# Side-chain replacements in a nanobody designed against a Flavobacterium DUF1508 protein

The nanobody covered a surface of the Flavobacterium DUF1508 domain-containing protein made up of an acidic helix bearing an exposed phenylalanine and, beside it, a partly hydrophobic patch of strands with a connecting loop.

Target sequence: MFYKLFILGVFSIYRSKDGQYRFCFNSRKGKPLFTSSKFELRFECEDAVRVLQEAVGLLTFETTKNSDGSVTLVCQFATFLVKSRKFTTAFRQQKAVDELKRTAAKAEILDFSSALDVFPD

Starting nanobody sequence: QVQLVESGGGLVQAGGSLRLSCAASGFPISLGNMYWYRQAPGKEREWVAAILGIGGRIRYADSVKGRFTISRDNAKNTVYLQMNSLKPEDTAVYYCNVKFLSSSYELEEYWGQGTQVTVSA

Predicted starting complex, target first:
Amino acid sequence: MFYKLFILGVFSIYRSKDGQYRFCFNSRKGKPLFTSSKFELRFECEDAVRVLQEAVGLLTFETTKNSDGSVTLVCQFATFLVKSRKFTTAFRQQKAVDELKRTAAKAEILDFSSALDVFPD
Amino acid sequence: QVQLVESGGGLVQAGGSLRLSCAASGFPISLGNMYWYRQAPGKEREWVAAILGIGGRIRYADSVKGRFTISRDNAKNTVYLQMNSLKPEDTAVYYCNVKFLSSSYELEEYWGQGTQVTVSA
Repeated sequence: MFYKLFILGVFSIYRSKDGQYRFCFNSRKGKPLFTSSKFELRFECEDAVRVLQEAVGLLTFETTKNSDGSVTLVCQFATFLVKSRKFTTAFRQQKAVDELKRTAAKAEILDFSSALDVFPD
Repeated sequence: QVQLVESGGGLVQAGGSLRLSCAASGFPISLGNMYWYRQAPGKEREWVAAILGIGGRIRYADSVKGRFTISRDNAKNTVYLQMNSLKPEDTAVYYCNVKFLSSSYELEEYWGQGTQVTVSA
């Protein structure tokens, strides 16, 4: 038990109401920092997490300014993308990017999608 | 423009083997998720096998695991499905499918015309 007191960020896989899958990268405090585009099949979503983990040293982000003055970061891959939460300061933005780059490669994957396997559409 | 063309279907006795090919043009297959689906008469189309993105991670439906093998040749831009120990319940039209994210963040999906596989008792 004690050897797991310092939990890295985690990936969460879940189903949306339309039956499609997403993953989210959460901070150590459970805050969702980056959310993926949708996947039709659960294993596509899991593979996308692995792709991100393998590419962590090469991630590039495109900044989108929101109407309220906040920014959202986008990182595009060949088959999916991830978007950050909204940030109002450059400091918090950089902390989220740093946490992803520092911890994502070894982050655990928590699968919350199996409880929803029978949802329609 | 992306085009997928399946070949290699036919009539085979139970216990036999067939090799399907899916030749792609207009898109490098290493950048997309490549799939085989099948549809028997009166049934919904079902996923059979996948080879995913640059990493090439492979997945199979439980009904074909151990009997079917998906592979790809990136230089020939072609995906294969080796089908061994065929059963009458494998009788279906087999479809090749690709999914990828466009530069405008749209999910692109393309299907081939299908190739008939018939397994006689």

Residues are numbered sequentially along each chain, without an antibody numbering scheme. All structures and binding effects were computed, and however reasonable they seem, none was measured. Each mutant was made from, and compared with, the best design so far, called the working design.

## The helix face and the neighbouring loop

The first mutant was L31W/N33T/L52T. Binder L31 had grazed target A78 and T79, N33 had rested on T79, and L52 in CDR2 had lain against F43 and D47 of the helix. Predicted binding was greatly reduced. No reliable complex emerged, so the loss could not be traced to one replacement.

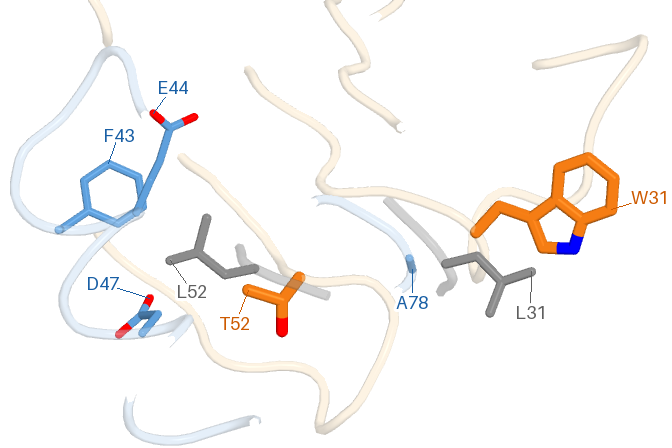
L52T and L31W are shown near target F43, E44, D47 and A78, with old side chains gray, new ones orange and target residues blue. These views use one predicted model apiece and draw its polar contacts as dashes; the text goes by what most predictions agree on, which may be fewer bonds.

L101V/S103D altered CDR3, where L101 had contacted target Q76, T79, F80 and L81 and shared a backbone hydrogen bond with A78, while S103 had brushed Q76. Predicted binding improved, and this became the working design. V101 kept those contacts and also packed against A78, whereas D103 stayed peripheral. The shorter, β-branched valine may have fitted the target loop more closely, although its effect was not isolated.

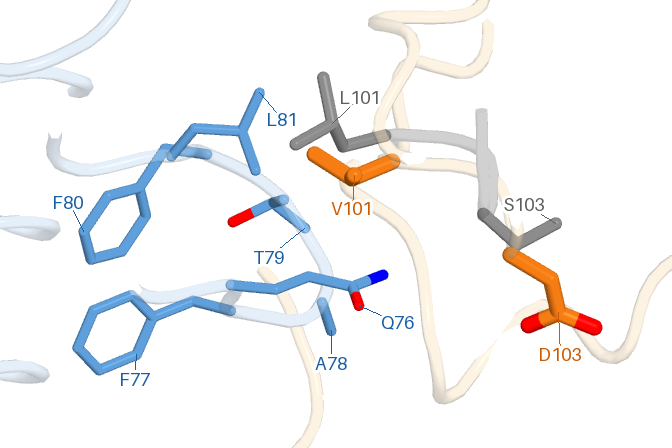
L101V and S103D are shown beside target residues Q76 to L81.

In G32A/R57S/E109Q, binder G32 had skimmed target T79, R57 had formed salt bridges with D47 and E54, and E109 had sat near the similarly charged E40. The mutant showed reduced predicted binding. None of the new residues held a steady contact, and binder N33 lost T79. Giving up the salt bridges probably outweighed any relief from repulsion at E40.

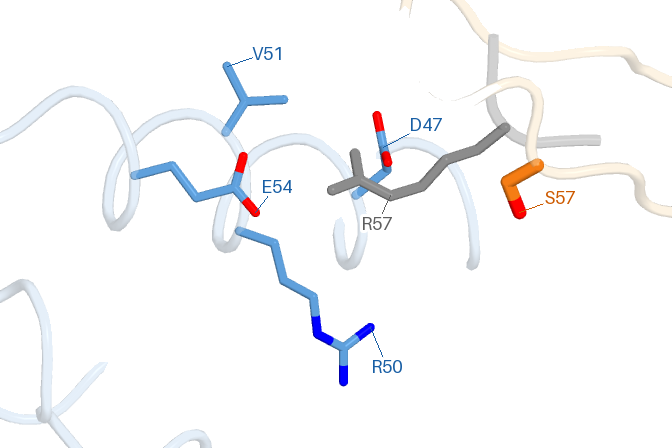
R57S is shown with target D47, R50, V51 and E54.

## The strand patch and the helix charges

G55R/Y105W replaced a CDR2 glycine with no lasting contact and a CDR3 tyrosine that had covered target E62, V74, Q76 and L81, hydrogen bonding to E62. With predicted binding improved, both replacements were carried forward. R55 formed a salt bridge with target E54, and W105 covered the same patch while hydrogen bonding to Q76 instead. Either the added charge pairing or the broader ring could have been responsible.

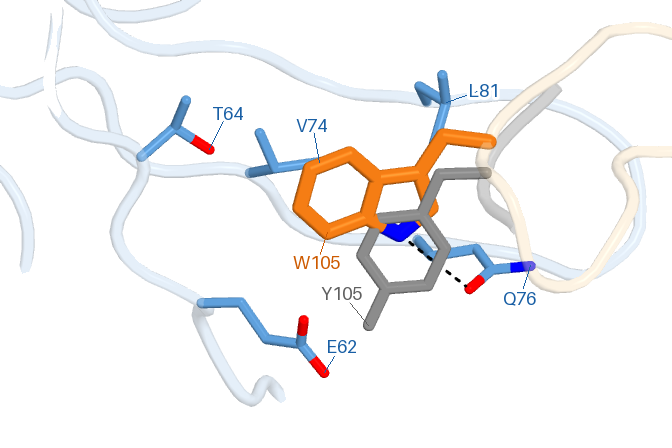
Y105W is shown with target E62, T64, V74, Q76 and L81.

G32H/W105V changed the glycine at the edge of target T79 and the tryptophan on the strand patch. Predicted binding was reduced. H32 only skirted the target loop, V105 made no stable contact, and binder V101 lost its backbone bond to A78 and some packing. Valine was probably too short to reach the patch and steady CDR3.

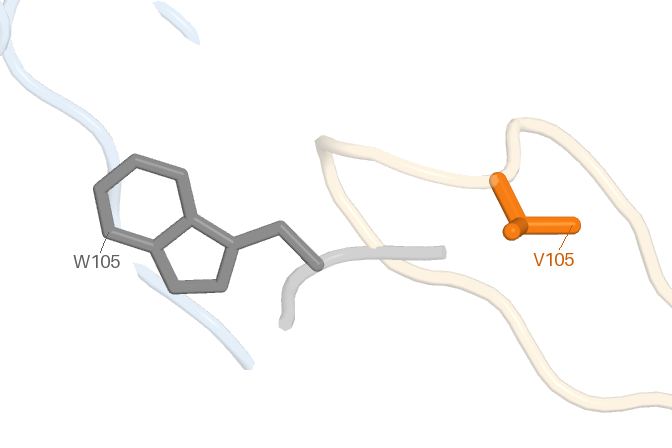
W105V is shown with the old binder laid onto the new pose.

N33D/R57D/W105R came next. Binder N33 had rested on target T79, R57 had lain against R50 while pairing with E54, and W105 had covered the strands. A large reduction in predicted binding followed. D33 hydrogen bonded to T79 but lay near target E44, and D57 lay near D47. R105 paired with E62 but left V74 and Q76. Repulsion from the acidic helix and lost aromatic packing were both plausible causes.

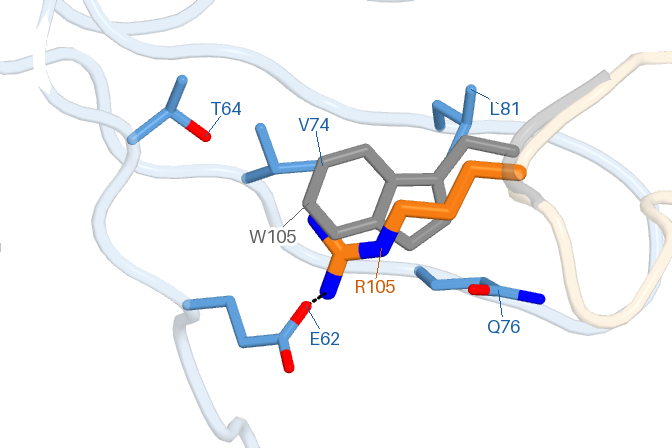
W105R is shown against target E62, T64, V74, Q76 and L81.

## The target loop and its rim

L31Y/F100I replaced two binder residues that had only grazed target A78 and T79. Predicted binding was sharply reduced. The new side chains were equally marginal, although binder R57 lost its contacts with target R50 and E54. The local contacts did not explain the result; these residues may have helped to shape the binder's own loops.

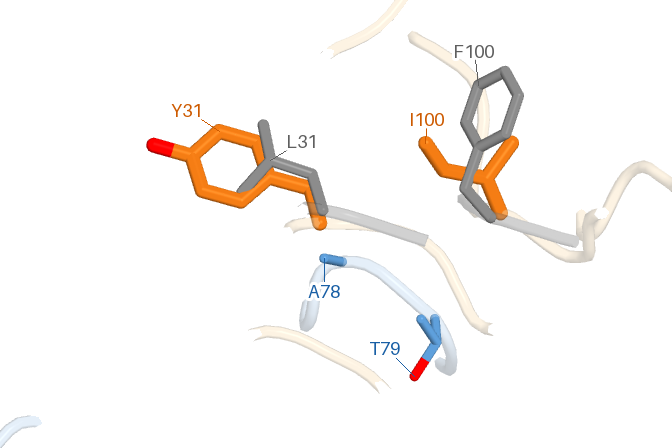
L31Y and F100I are shown near target A78 and T79.

Before R55N/V101T/L107P, binder R55 had paired with target E54, V101 had nestled against the loop, and L107 had brushed K38 and T79. This mutant had much reduced predicted binding. N55 offered E54 only a hydrogen bond, T101 hydrogen bonded to the loop backbone, and P107 grazed K38. Binder W105 shifted from target E62 and V74 toward R22, S36 and K83. The lost salt bridge or a rearranged CDR3 may have cost more than the new bonds supplied.

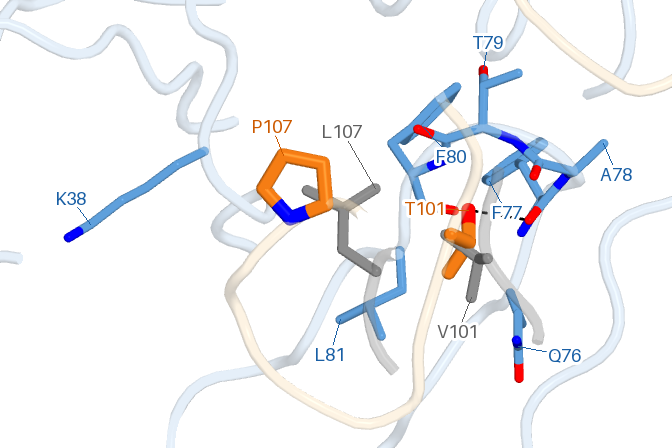
V101T and L107P are shown with target K38 and Q76 to L81.

R59L/V101L exchanged the arginine lying on target F43 and the valine against the loop. Predicted binding was again greatly reduced. L59 still met F43, but L101 lacked valine's packing on A78, and binder Y35 and W47 lost target L41. New contacts from binder R55 to D47 and V51 did not compensate. A poorer fit of leucine at 101 was one possible reason.

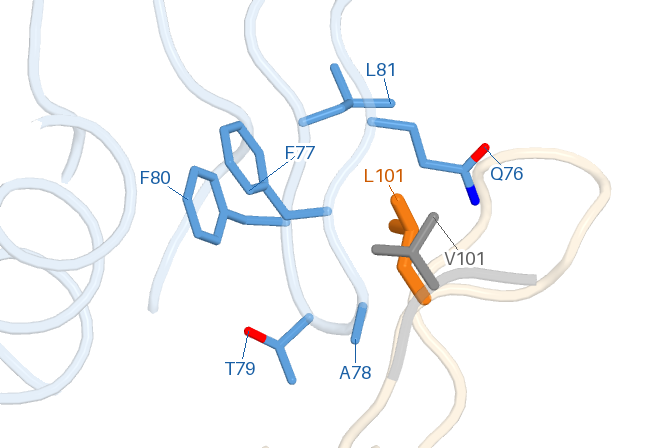
V101L is shown beside target residues Q76 to L81.

## The acidic helix and the flanking contacts

In R57T/F100Y/L107H, binder R57 had paired with target E54 while lying against the positive R50; F100 had skimmed A78 and T79, and L107 had skimmed K38 and T79. Predicted binding improved, making this the working design. T57 hydrogen bonded to D47, and binder R55 added a salt bridge to D47 and packing on R50 and V51. Y100 and H107 remained marginal. With R55 present, unlike in the R57S mutant, a small polar residue at 57 may have relieved repulsion without leaving the acids unpaired.

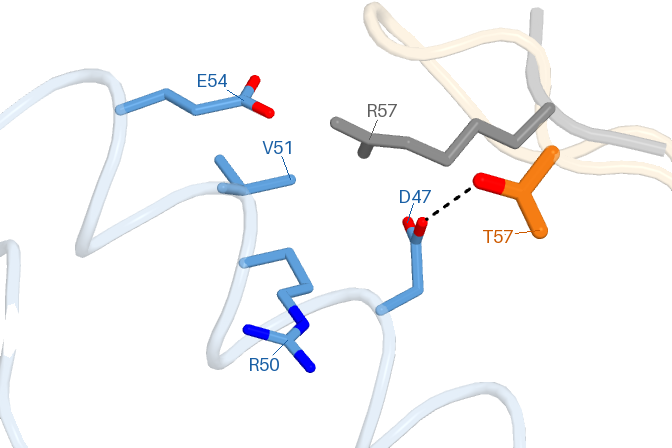
R57T is shown with target D47, R50, V51 and E54.

L52F/V101P altered the leucine on target F43 and D47 and the valine whose backbone bonded to Q76 and A78. Predicted binding was severely reduced, and the binder could not be placed with confidence. Proline lacks a backbone NH and might have disrupted pairing with the loop, while phenylalanine might have crowded the helix.

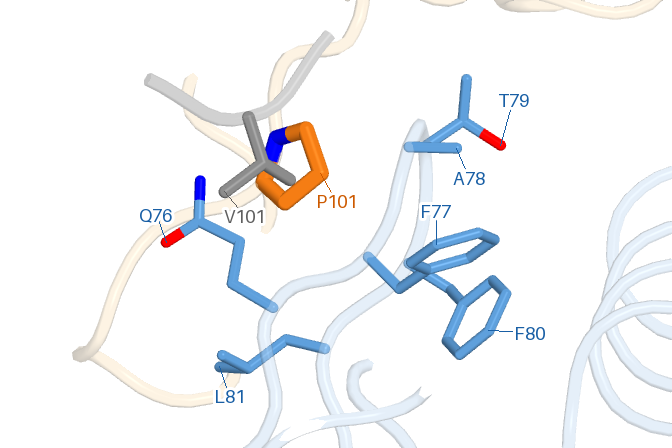
V101P is shown with target residues Q76 to L81.

Y35W/L52P/T57L changed residues facing the helix: Y35 had hydrogen bonded to target E44, L52 had contacted F43 and D47, and T57 had hydrogen bonded to D47. The reduction in predicted binding was large. Without a dependable model of the complex, lost hydrogen bonds and distortion of CDR2 by proline remained conjectures.

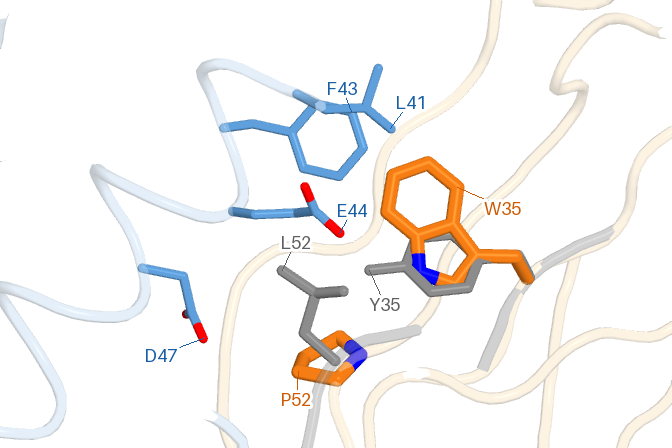
Y35W and L52P are shown with the mutant laid onto the earlier design's pose, near target L41, F43, E44 and D47.

For G32N/N33F/D103R, binder G32 had grazed target T79, N33 had rested on it, and D103 had brushed Q76. Here too predicted binding was greatly reduced, with no trustworthy arrangement of the chains. Phenylalanine may have been too bulky at 33, but no contacts were available to support this.

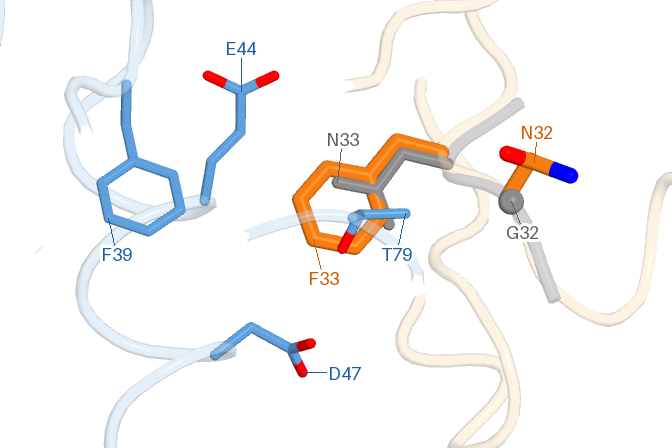
N33F and G32N are shown near target F39, E44, D47 and T79.

## Aromatic contacts on the helix and strands

R59V/W105H replaced the arginine on target F43 and the tryptophan spanning E62, T64, V74, Q76 and L81. Predicted binding was essentially unchanged, and the working design was retained. V59 still touched F43, now joined by binder Y35. H105 hydrogen bonded to E62 and Q76 and lay on V74, Q76 and L81, suggesting that a smaller ring could make up in polar contacts what it lost in area.

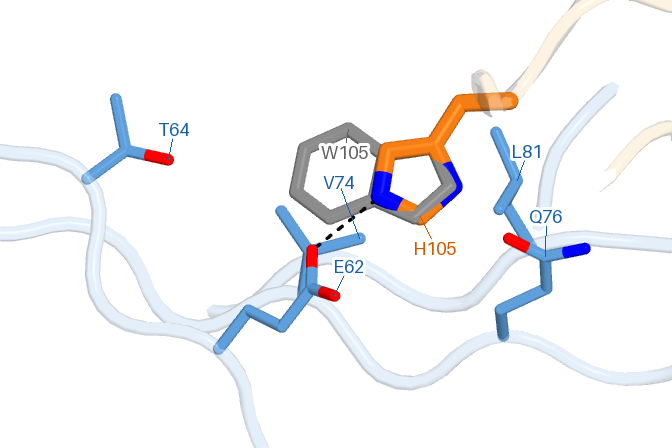
W105H is shown with target E62, T64, V74, Q76 and L81.

G32N/Y35L changed the glycine bordering target T79 and the tyrosine that had packed against and hydrogen bonded to E44. Predicted binding was strongly reduced. Both new residues made only glancing contact, binder K99 lost its salt bridge to E44, and V101 lost its backbone bond to A78. The tyrosine may have organized this region, although a cost from replacing glycine could not be excluded.

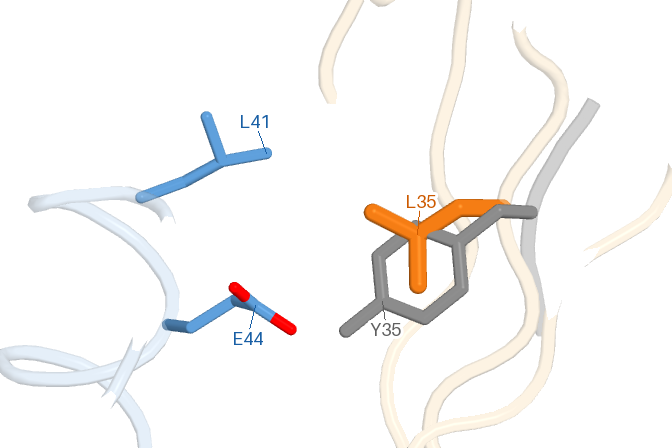
Y35L is shown beside target L41 and E44.

L52F/V101L revisited the leucine on target F43 and D47 and the valine on the loop. The result was a large reduction in predicted binding. F52 added a contact with E44, L101 kept its backbone bond to A78 but not to Q76, and binder W105 left T64 while gaining a hydrogen bond to Q76. These modest shifts explained little, though both sites may have had limited room for larger side chains.

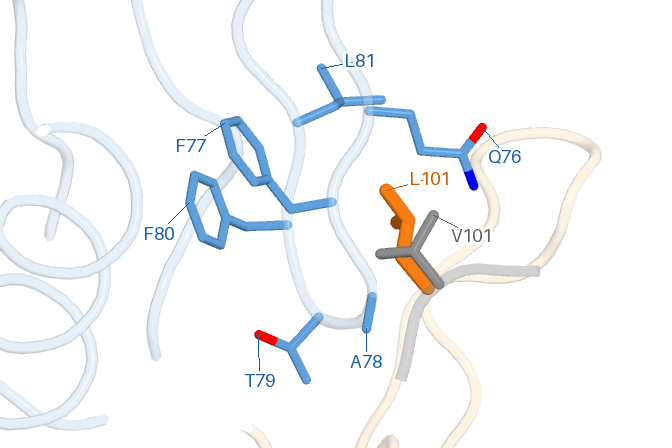
V101L is shown against target residues Q76 to L81.

## The interface as a whole

The best design overall carried G55R/R57T/F100Y/L101V/S103D/Y105W/L107H. Its interface was modelled with confidence, and its predicted binding was greatly improved over the start.

Final nanobody sequence: QVQLVESGGGLVQAGGSLRLSCAASGFPISLGNMYWYRQAPGKEREWVAAILGIRGTIRYADSVKGRFTISRDNAKNTVYLQMNSLKPEDTAVYYCNVKYVSDSWEHEEYWGQGTQVTVSA

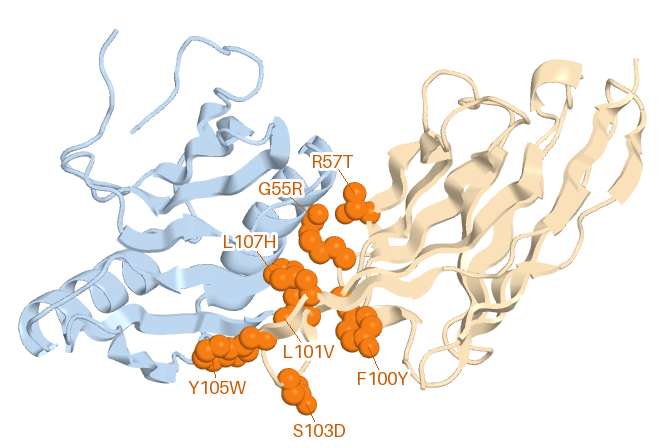
The final complex is shown with the target pale blue, the binder pale orange and the side chains that differ from the start as orange spheres.

Because replacements were always combined, preferences at single positions remained inferences. Along the helix, the predictions favored binder R55 facing target D47 and E54, a small polar residue at 57 alongside it, Y35 bonding to E44, and K99 pairing with E40 and E44. Binder W47, A50, L52 and R59 surrounded target F43. At the loop and strands, they favored a compact hydrophobic residue at binder 101, with its backbone free to hydrogen bond, and an aromatic ring at 105.

The predictions disfavored mutants with acidic residues at binder 33 and 57, extra bulk at 33, 52 or 101, proline at 52, 101 or 107, or a nonaromatic residue at 105. Every mutant that replaced L31, G32, N33, Y35 or L52 had reduced predicted binding, which argued for keeping these residues, even those that scarcely reached the target.